The starting design was a 64-residue minibinder against the preprotein translocase subunit SecB from Coprobacillus cateniformis, and it sat with its long first strand paired along a strand of the target. All structures and effects on binding described here are computational predictions, with nothing measured in a lab.

Target: MLEYTIQDHEVIRNQFEVNQNNEHVNENLELDISGEIAVPTYDNNSNDIQVNIILTLGNDETRFKFLIETVTIISLLNQVSDIEQNCSDIAIQKTIETSNQILKIYNFNDITIPLPETASEIFES

Starting binder: RLRRFLDDPLYRPERFELTLPINAIAGGLVPIEGLLVFRSDRGVRVRRVVYDPARNRFRVEALR

Predicted complex (target, then binder):
Amino acid sequence: MLEYTIQDHEVIRNQFEVNQNNEHVNENLELDISGEIAVPTYDNNSNDIQVNIILTLGNDETRFKFLIETVTIISLLNQVSDIEQNCSDIAIQKTIETSNQILKIYNFNDITIPLPETASEIFES
Amino acid sequence: RLRRFLDDPLYRPERFELTLPINAIAGGLVPIEGLLVFRSDRGVRVRRVVYDPARNRFRVEALR
Repeated sequence: MLEYTIQDHEVIRNQFEVNQNNEHVNENLELDISGEIAVPTYDNNSNDIQVNIILTLGNDETRFKFLIETVTIISLLNQVSDIEQNCSDIAIQKTIETSNQILKIYNFNDITIPLPETASEIFES
Repeated sequence: RLRRFLDDPLYRPERFELTLPINAIAGGLVPIEGLLVFRSDRGVRVRRVVYDPARNRFRVEALR
């Protein structure tokens, strides 16, 4: 069982633009998530993991364009395999939650950015 | 602040990316597959991702 805390989660930048020109708009949305994760080397006693994420939804051709950049610091409380995937999953989930909260503040209820299933629900098939 | 541990030699960096086609109206579509790709000096690791438009959720699966 993975045990952790989120020590810090910061929004570095956020952009949201709604396309006012509704004609000839591309209806297909694409969610792009990219990031970097820093994992302690074997000779580093730290249990802290940094994950930087840039998430974008849409572009200049779609109804809206949303961008968020976050920095997340995760402290692991136990030893786990596959630290990179587990911590990226945690940071992705947190970033999406933050993004959906921001969209609600803008009163933009047309879409909810999909959340990952929890790590305990990861299925091998 | 932004680079913090990422520029520290006592940490190893790894990049990842995921792209999923989604739309503004969920439901009625077949599941969509994508890849979550991790890249580092030690190589490339890939995880299959499945977006379920009916639930508006995605899951990361092991490829093996």

Backbone hydrogen bonds joined binder residues 10 to 22 to the target stretch from Thr41 back to Leu29. Midway along, binder Phe16 nestled among the target's Val51, Ile53 and Ile92. A short binder helix rested Phe5 and Leu6 on the target's sheet, binder arginines met the target's acidic Glu36, Asp82 and Glu84, and binder Phe58 lay along target residues Pro114 to Glu117. This design was the first baseline.

The first mutant changed arginine 12 to alanine, phenylalanine 38 to methionine and arginine 45 to glutamine. It came out far behind in the prediction. Both arginines had formed salt bridges with the target's Asp82/Glu84 patch, and Phe38 had leaned on Glu84. Those contacts vanished, suggesting that this acidic surface needs partners.

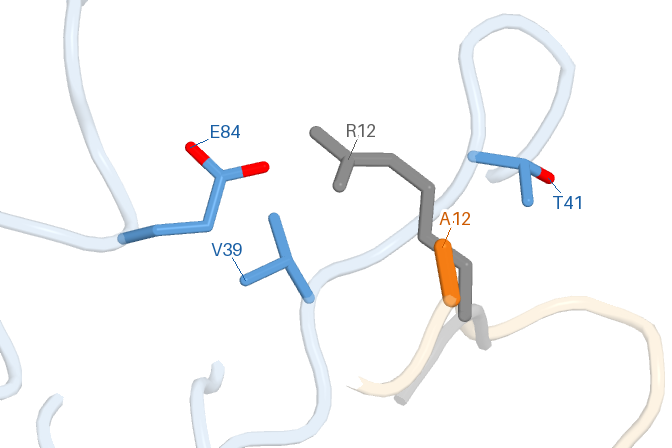
Arginine 12 to alanine, with the old side chain gray, the new one orange, and target Val39, Thr41 and Glu84 blue. In every panel, a dashed line is a polar contact in that particular model; the text counts only contacts that most of the models share.

Changing leucine 6 to phenylalanine, arginine 12 to serine and leucine 20 to asparagine also left the design far behind in the prediction. The original residues had touched the target at Ala38, Glu84 and Leu31, respectively. The mutant could not be placed reliably, so its contacts offer no explanation.

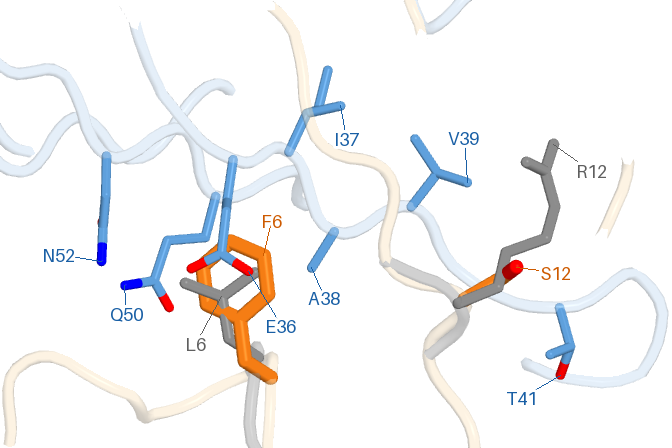
Leucine 6 to phenylalanine and arginine 12 to serine, with target Glu36, Ala38, Val39 and Asn52.

Next came leucine 2 to methionine, leucine 20 to tyrosine and arginine 48 to lysine, and the prediction put this mutant far behind. Met2 reached the target's Ile12 and Val71 but lost backbone hydrogen bonds to Gln50 and Asn52. Tyr20 touched target Leu31 without the earlier backbone pairing, while position 48 made no lasting contact either way. The new side-chain contacts seem a poor exchange for those hydrogen bonds.

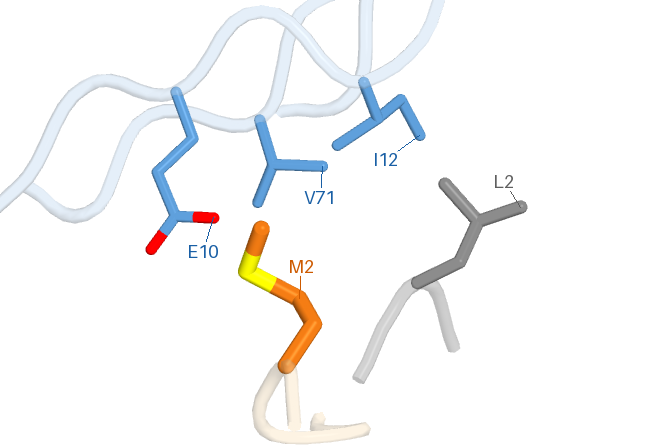
Leucine 2 to methionine near target Glu10, Ile12 and Val71, with the old binder overlaid on the new pose.

A mutant combining tyrosine 11 to phenylalanine, glutamate 14 to alanine and valine 60 to isoleucine came out ahead in the prediction. Phe11 gave up a hydrogen bond to target Ser46 but kept its ring against Ala38, Val39 and Pro40. Ala14 preserved the strand pairing while removing a negative charge beside target Glu84, and Ile60 only grazed the target. Relief of charge repulsion is a plausible cause, though it was not tested alone. All three mutations entered the baseline.

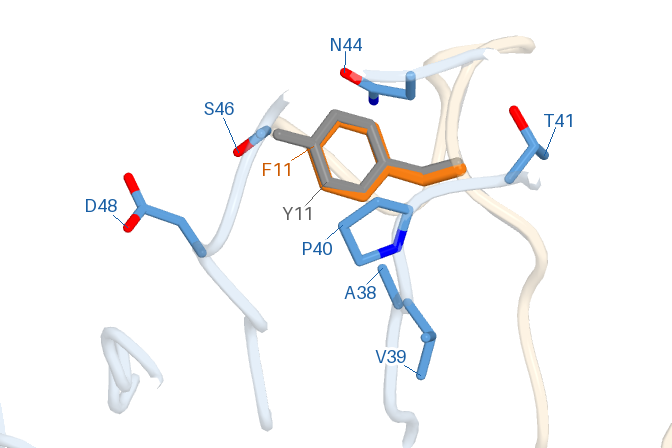
Tyrosine 11 to phenylalanine beside target Ala38, Val39, Pro40 and Ser46.

Taking phenylalanine 11 to tyrosine, arginine 15 to leucine and leucine 18 to phenylalanine put the design behind in the prediction. Tyr11 regained the bond to target Ser46, and Phe18 met target Ile33 as leucine had. Leu15 still touched target Glu36 but could not form arginine's salt bridge, and binder Arg3 lost its bridge there too, perhaps leaving that charge poorly balanced.

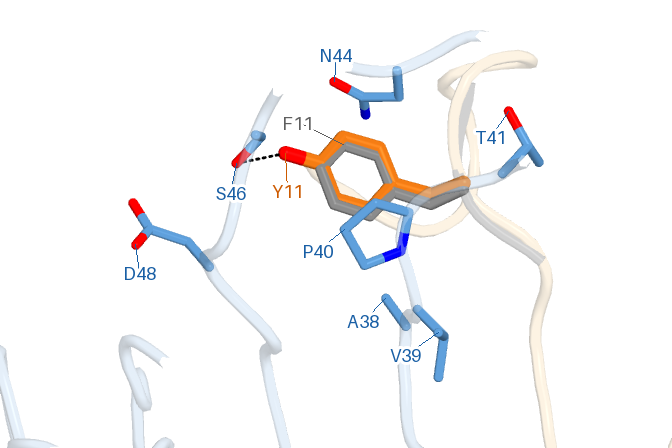
Phenylalanine 11 to tyrosine, with target Ala38, Val39, Pro40 and Ser46.

With arginine 12 to asparagine, leucine 18 to threonine and proline 21 to alanine, predicted binding fell far behind. Backbone pairing survived at positions 12 and 18, and position 21 remained peripheral. However, Asn12 lost the salt bridge to target Glu84, and threonine offered target Ile33 less hydrophobic surface. Either could have contributed.

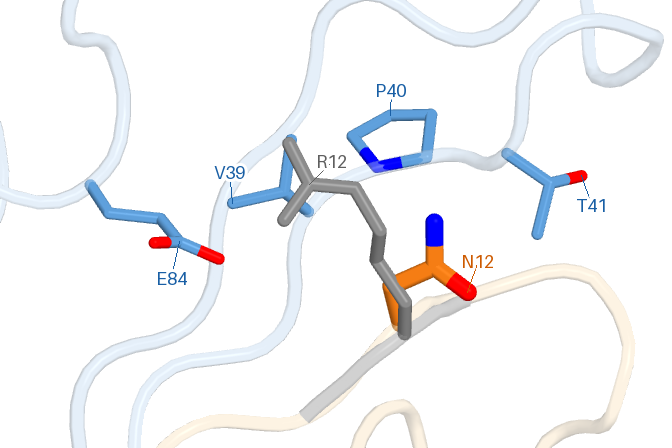
Arginine 12 to asparagine near target Val39, Thr41 and Glu84.

The mutant carrying leucine 6 to proline, phenylalanine 11 to arginine and alanine 14 to glutamate trailed in the prediction. Leu6 had spread across the target's sheet around Ala38 and Gln50, whereas proline, which tends to break helices, held no steady contact. Arg11 lost touch with target Ala38, and Glu14 restored the like charge beside target Glu84.

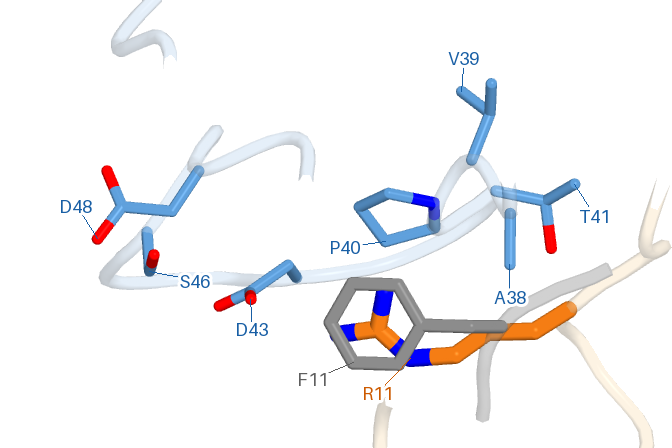
Phenylalanine 11 to arginine, with target Ala38, Val39 and Pro40.

Arginine 3 to serine, leucine 10 to tryptophan and leucine 63 to phenylalanine together came out about level in the prediction, so the baseline stayed. Ser3 dropped the salt bridge to target Glu36. Trp10 kept its backbone hydrogen bonds and reached target Asp43, while Phe63 added contact with target Asp82. Gains and losses may have cancelled, or each may have mattered little.

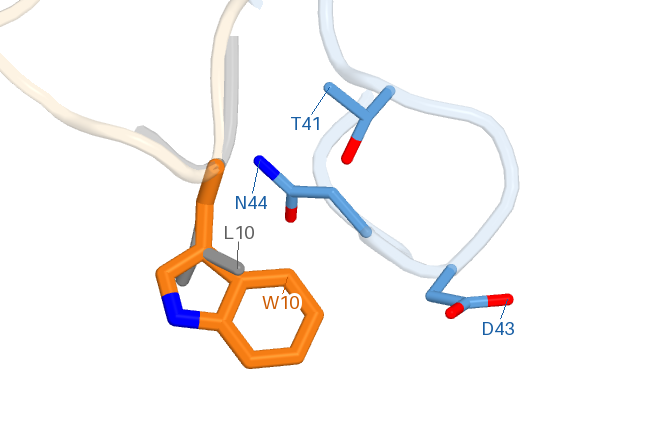
Leucine 10 to tryptophan beside target Thr41, Asp43 and Asn44.

Another mutant took leucine 6 to phenylalanine, leucine 10 to arginine and phenylalanine 58 to leucine, and the prediction placed it ahead. Phe6 covered the same target patch as leucine, including Ala38, Gln50 and Asn52, possibly more fully. Arg10 kept the backbone bonds to target Thr41 and Asn44 while bringing positive charge to an acidic protein. Leu58 let go of target Ile96 but stayed paired with Leu115 and Glu117. Such similar contacts single out no cause. This mutant became the baseline.

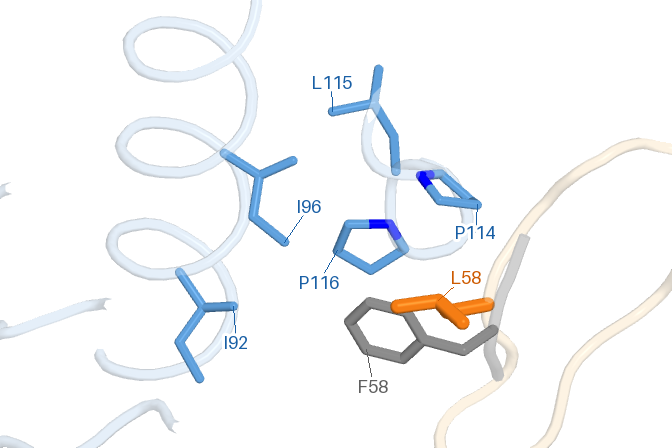
Phenylalanine 58 to leucine among target Ile96, Pro114, Leu115 and Pro116.

From there, phenylalanine 6 to alanine, phenylalanine 11 to arginine and alanine 14 to aspartate sent the design far behind in the prediction. Ala6 no longer held the target's sheet, Arg11 merely brushed target Val39, and Asp14 put a negative charge beside target Glu84. Both rings that had covered target Ala38 were gone, which probably loosened this end of the interface.

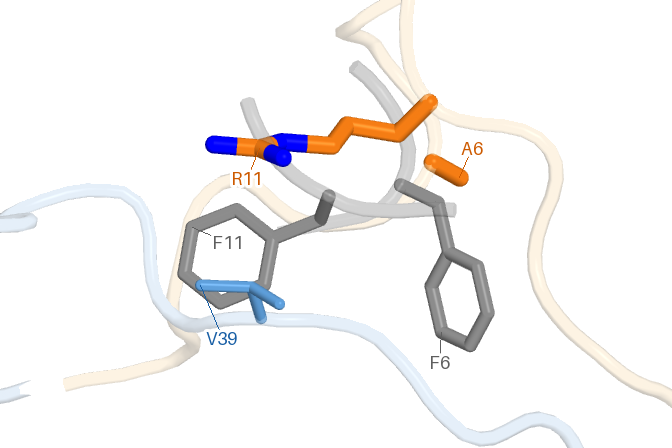
Phenylalanine 11 to arginine and phenylalanine 6 to alanine, with target Val39 and the old binder overlaid on the new pose.

Mutating phenylalanine 11 to threonine, phenylalanine 16 to tryptophan and arginine 45 to aspartate gave a design that lagged far behind in the prediction. Thr11 lost target Ala38, and the charge reversal at position 45 removed a salt bridge to target Asp82. Trp16 gained a hydrogen bond to target Ser88 but lost contact with Val51, so the larger ring may have fitted that pocket less well.

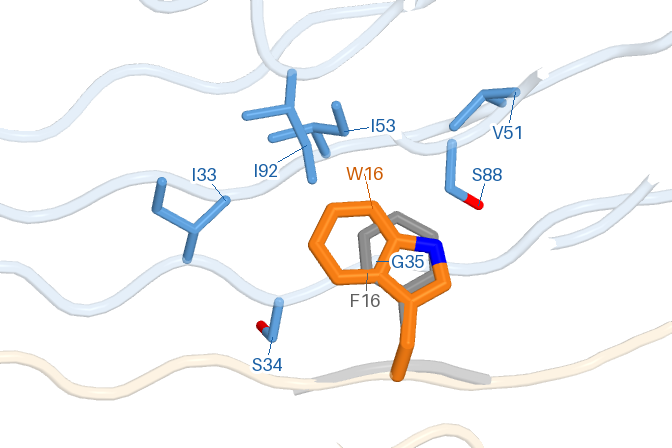
Phenylalanine 16 to tryptophan among target Val51, Ile53, Ser88 and Ile92.

The combination of phenylalanine 6 to alanine, phenylalanine 11 to tyrosine and glutamate 17 to serine came out far behind in the prediction. Tyr11 kept the ring's contacts, and position 17 stayed marginal. Ala6 again lost the sheet, while binder Leu2 and Arg3 lost bonds to target Gln50 and Glu36, respectively. This suggests that bulk at position 6 helps seat the whole helix.

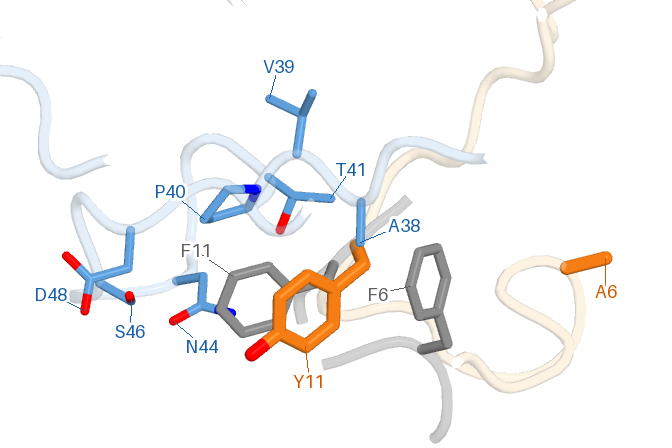
Phenylalanine 11 to tyrosine and phenylalanine 6 to alanine, with target Ala38, Val39 and Pro40.

After leucine 2 to threonine, phenylalanine 5 to tyrosine and proline 21 to leucine, the design landed far behind in the prediction. Local contacts do not explain it: Thr2 kept its backbone bonds, Tyr5 added a hydrogen bond to target Asp48, and Leu21 reached target Asn28. Elsewhere, binder Leu29 and Pro31 lost their hold on target Ile113 and Pro114, hinting at a wider shift.

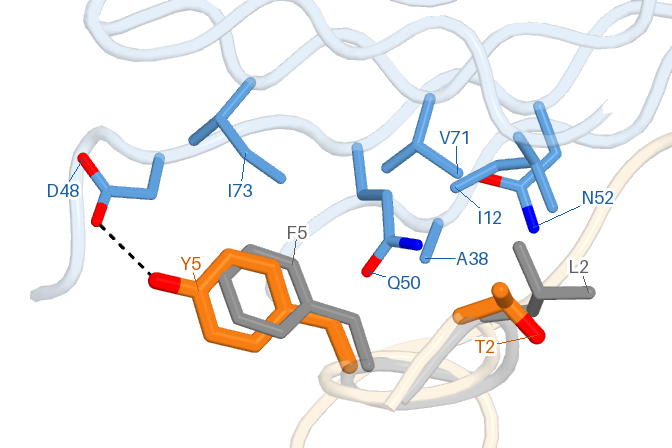
Phenylalanine 5 to tyrosine and leucine 2 to threonine, with target Ile12, Asp48, Gln50 and Val71.

For arginine 10 to glutamine, arginine 12 to phenylalanine and arginine 57 to leucine, the prediction put the mutant behind. Gln10 preserved the contacts at its position, and Leu57 touched target Glu117 in place of Leu115. Phe12 stayed paired with target Val39 but could not bridge to Glu84. Shedding three positive charges probably also suited this acidic target poorly.

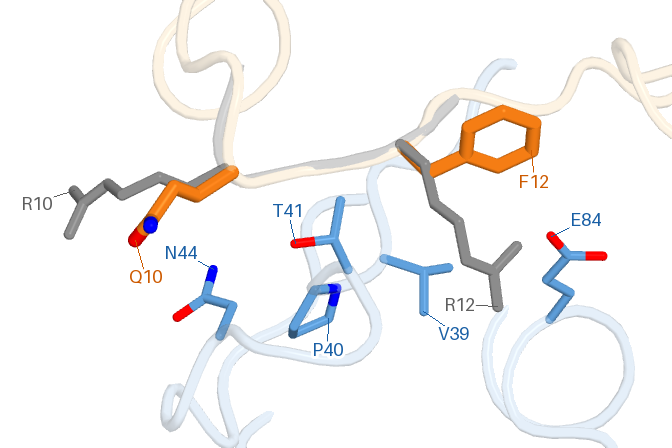
Arginine 12 to phenylalanine and arginine 10 to glutamine near target Val39, Asn44 and Glu84.

A mutant with alanine 14 to lysine, leucine 18 to methionine and proline 21 to asparagine dropped far behind in the prediction. Lys14 formed a salt bridge with target Glu84, but binder Arg12 lost its own, as though the two competed. Met18 also lost the backbone pairing with target Ile33, and Asn21 made no lasting contact. One attractive charge pair thus arrived alongside a less complete strand pairing.

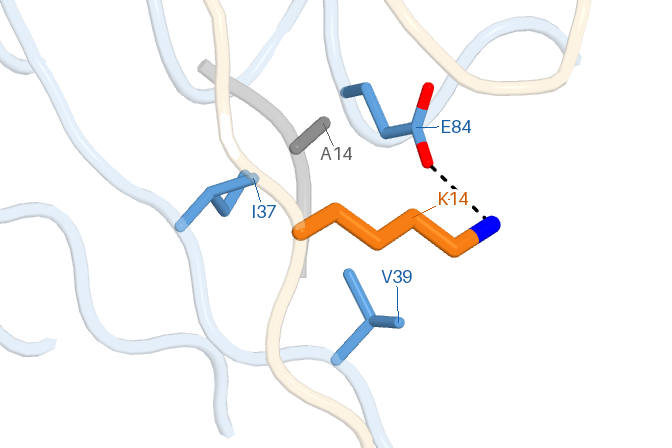
Alanine 14 to lysine beside target Ile37, Val39 and Glu84.

Switching arginine 12 to isoleucine, isoleucine 22 to leucine and arginine 45 to leucine left the design behind in the prediction. Ile12 and Leu45 touched the target's Thr41 and Gln85, but the salt bridges to Glu84 and Asp82 were gone. Leu22 shifted its side chain from target Leu29 toward Leu31 and Pro114. Nonpolar contact apparently did not make up for the lost charge pairs.

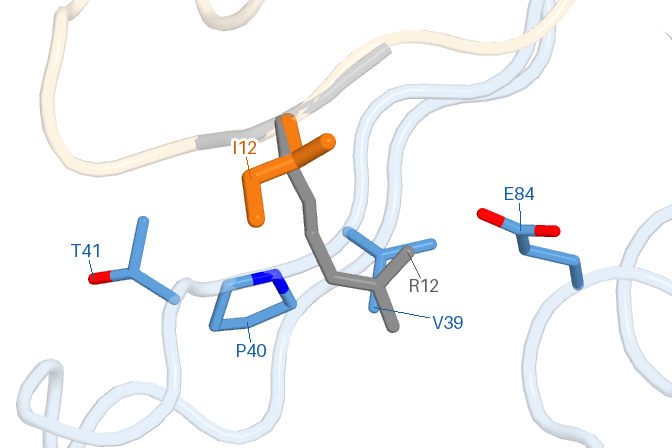
Arginine 12 to isoleucine, with target Val39, Thr41 and Glu84.

Phenylalanine 6 to leucine, arginine 47 to phenylalanine and leucine 58 to phenylalanine together came out behind in the prediction. Leu6 covered the same patch as before, and Phe58 regained target Ile96. Phe47 still lay against target Gln85 but lost the hydrogen bond to it and the salt bridge to Asp89. Those polar losses may have mattered, although they cannot be separated from the two reversions.

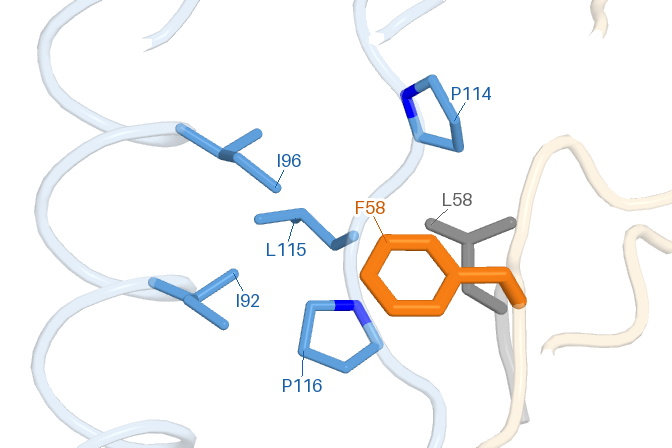
Leucine 58 to phenylalanine among target Ile96, Pro114, Leu115 and Pro116.

The best design overall came out far ahead of the start in the prediction. It carried leucine 6 to phenylalanine, leucine 10 to arginine, tyrosine 11 to phenylalanine, glutamate 14 to alanine, phenylalanine 58 to leucine and valine 60 to isoleucine.

Final binder: RLRRFFDDPRFRPARFELTLPINAIAGGLVPIEGLLVFRSDRGVRVRRVVYDPARNRLRIEALR

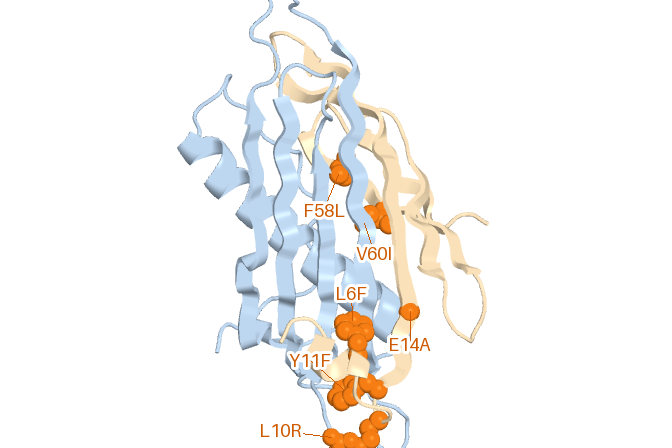
The final complex, with the target pale blue, the binder pale orange and the side chains that differ from the start as orange spheres.

Since mutations always came in groups, the lessons for single positions are inferences. Against this target, the predictions favor a binder with unbroken backbone pairing from position 10 through 24, plus a second pairing where position 58 meets target Leu115 and Glu117. Leucine sufficed there. They also favor substantial hydrophobic side chains at binder positions 6 and 11, covering the sheet around target Ala38, and at 16, in the pocket by target Val51, Ile53 and Ile92. The best design had phenylalanine at all three.

Around that core, the predictions favor arginines at binder positions 12, 45 and 47, facing target Glu84, Asp82 and Asp89, with a small neutral residue at 14. Every mutant that replaced Arg12 fell behind, whereas position 10 kept its backbone bonds with varied side chains. The changes to avoid, on these predictions, are alanine or proline at 6, arginine or threonine at 11, either charge at 14, and any new side-chain contact that costs the strand its pairing.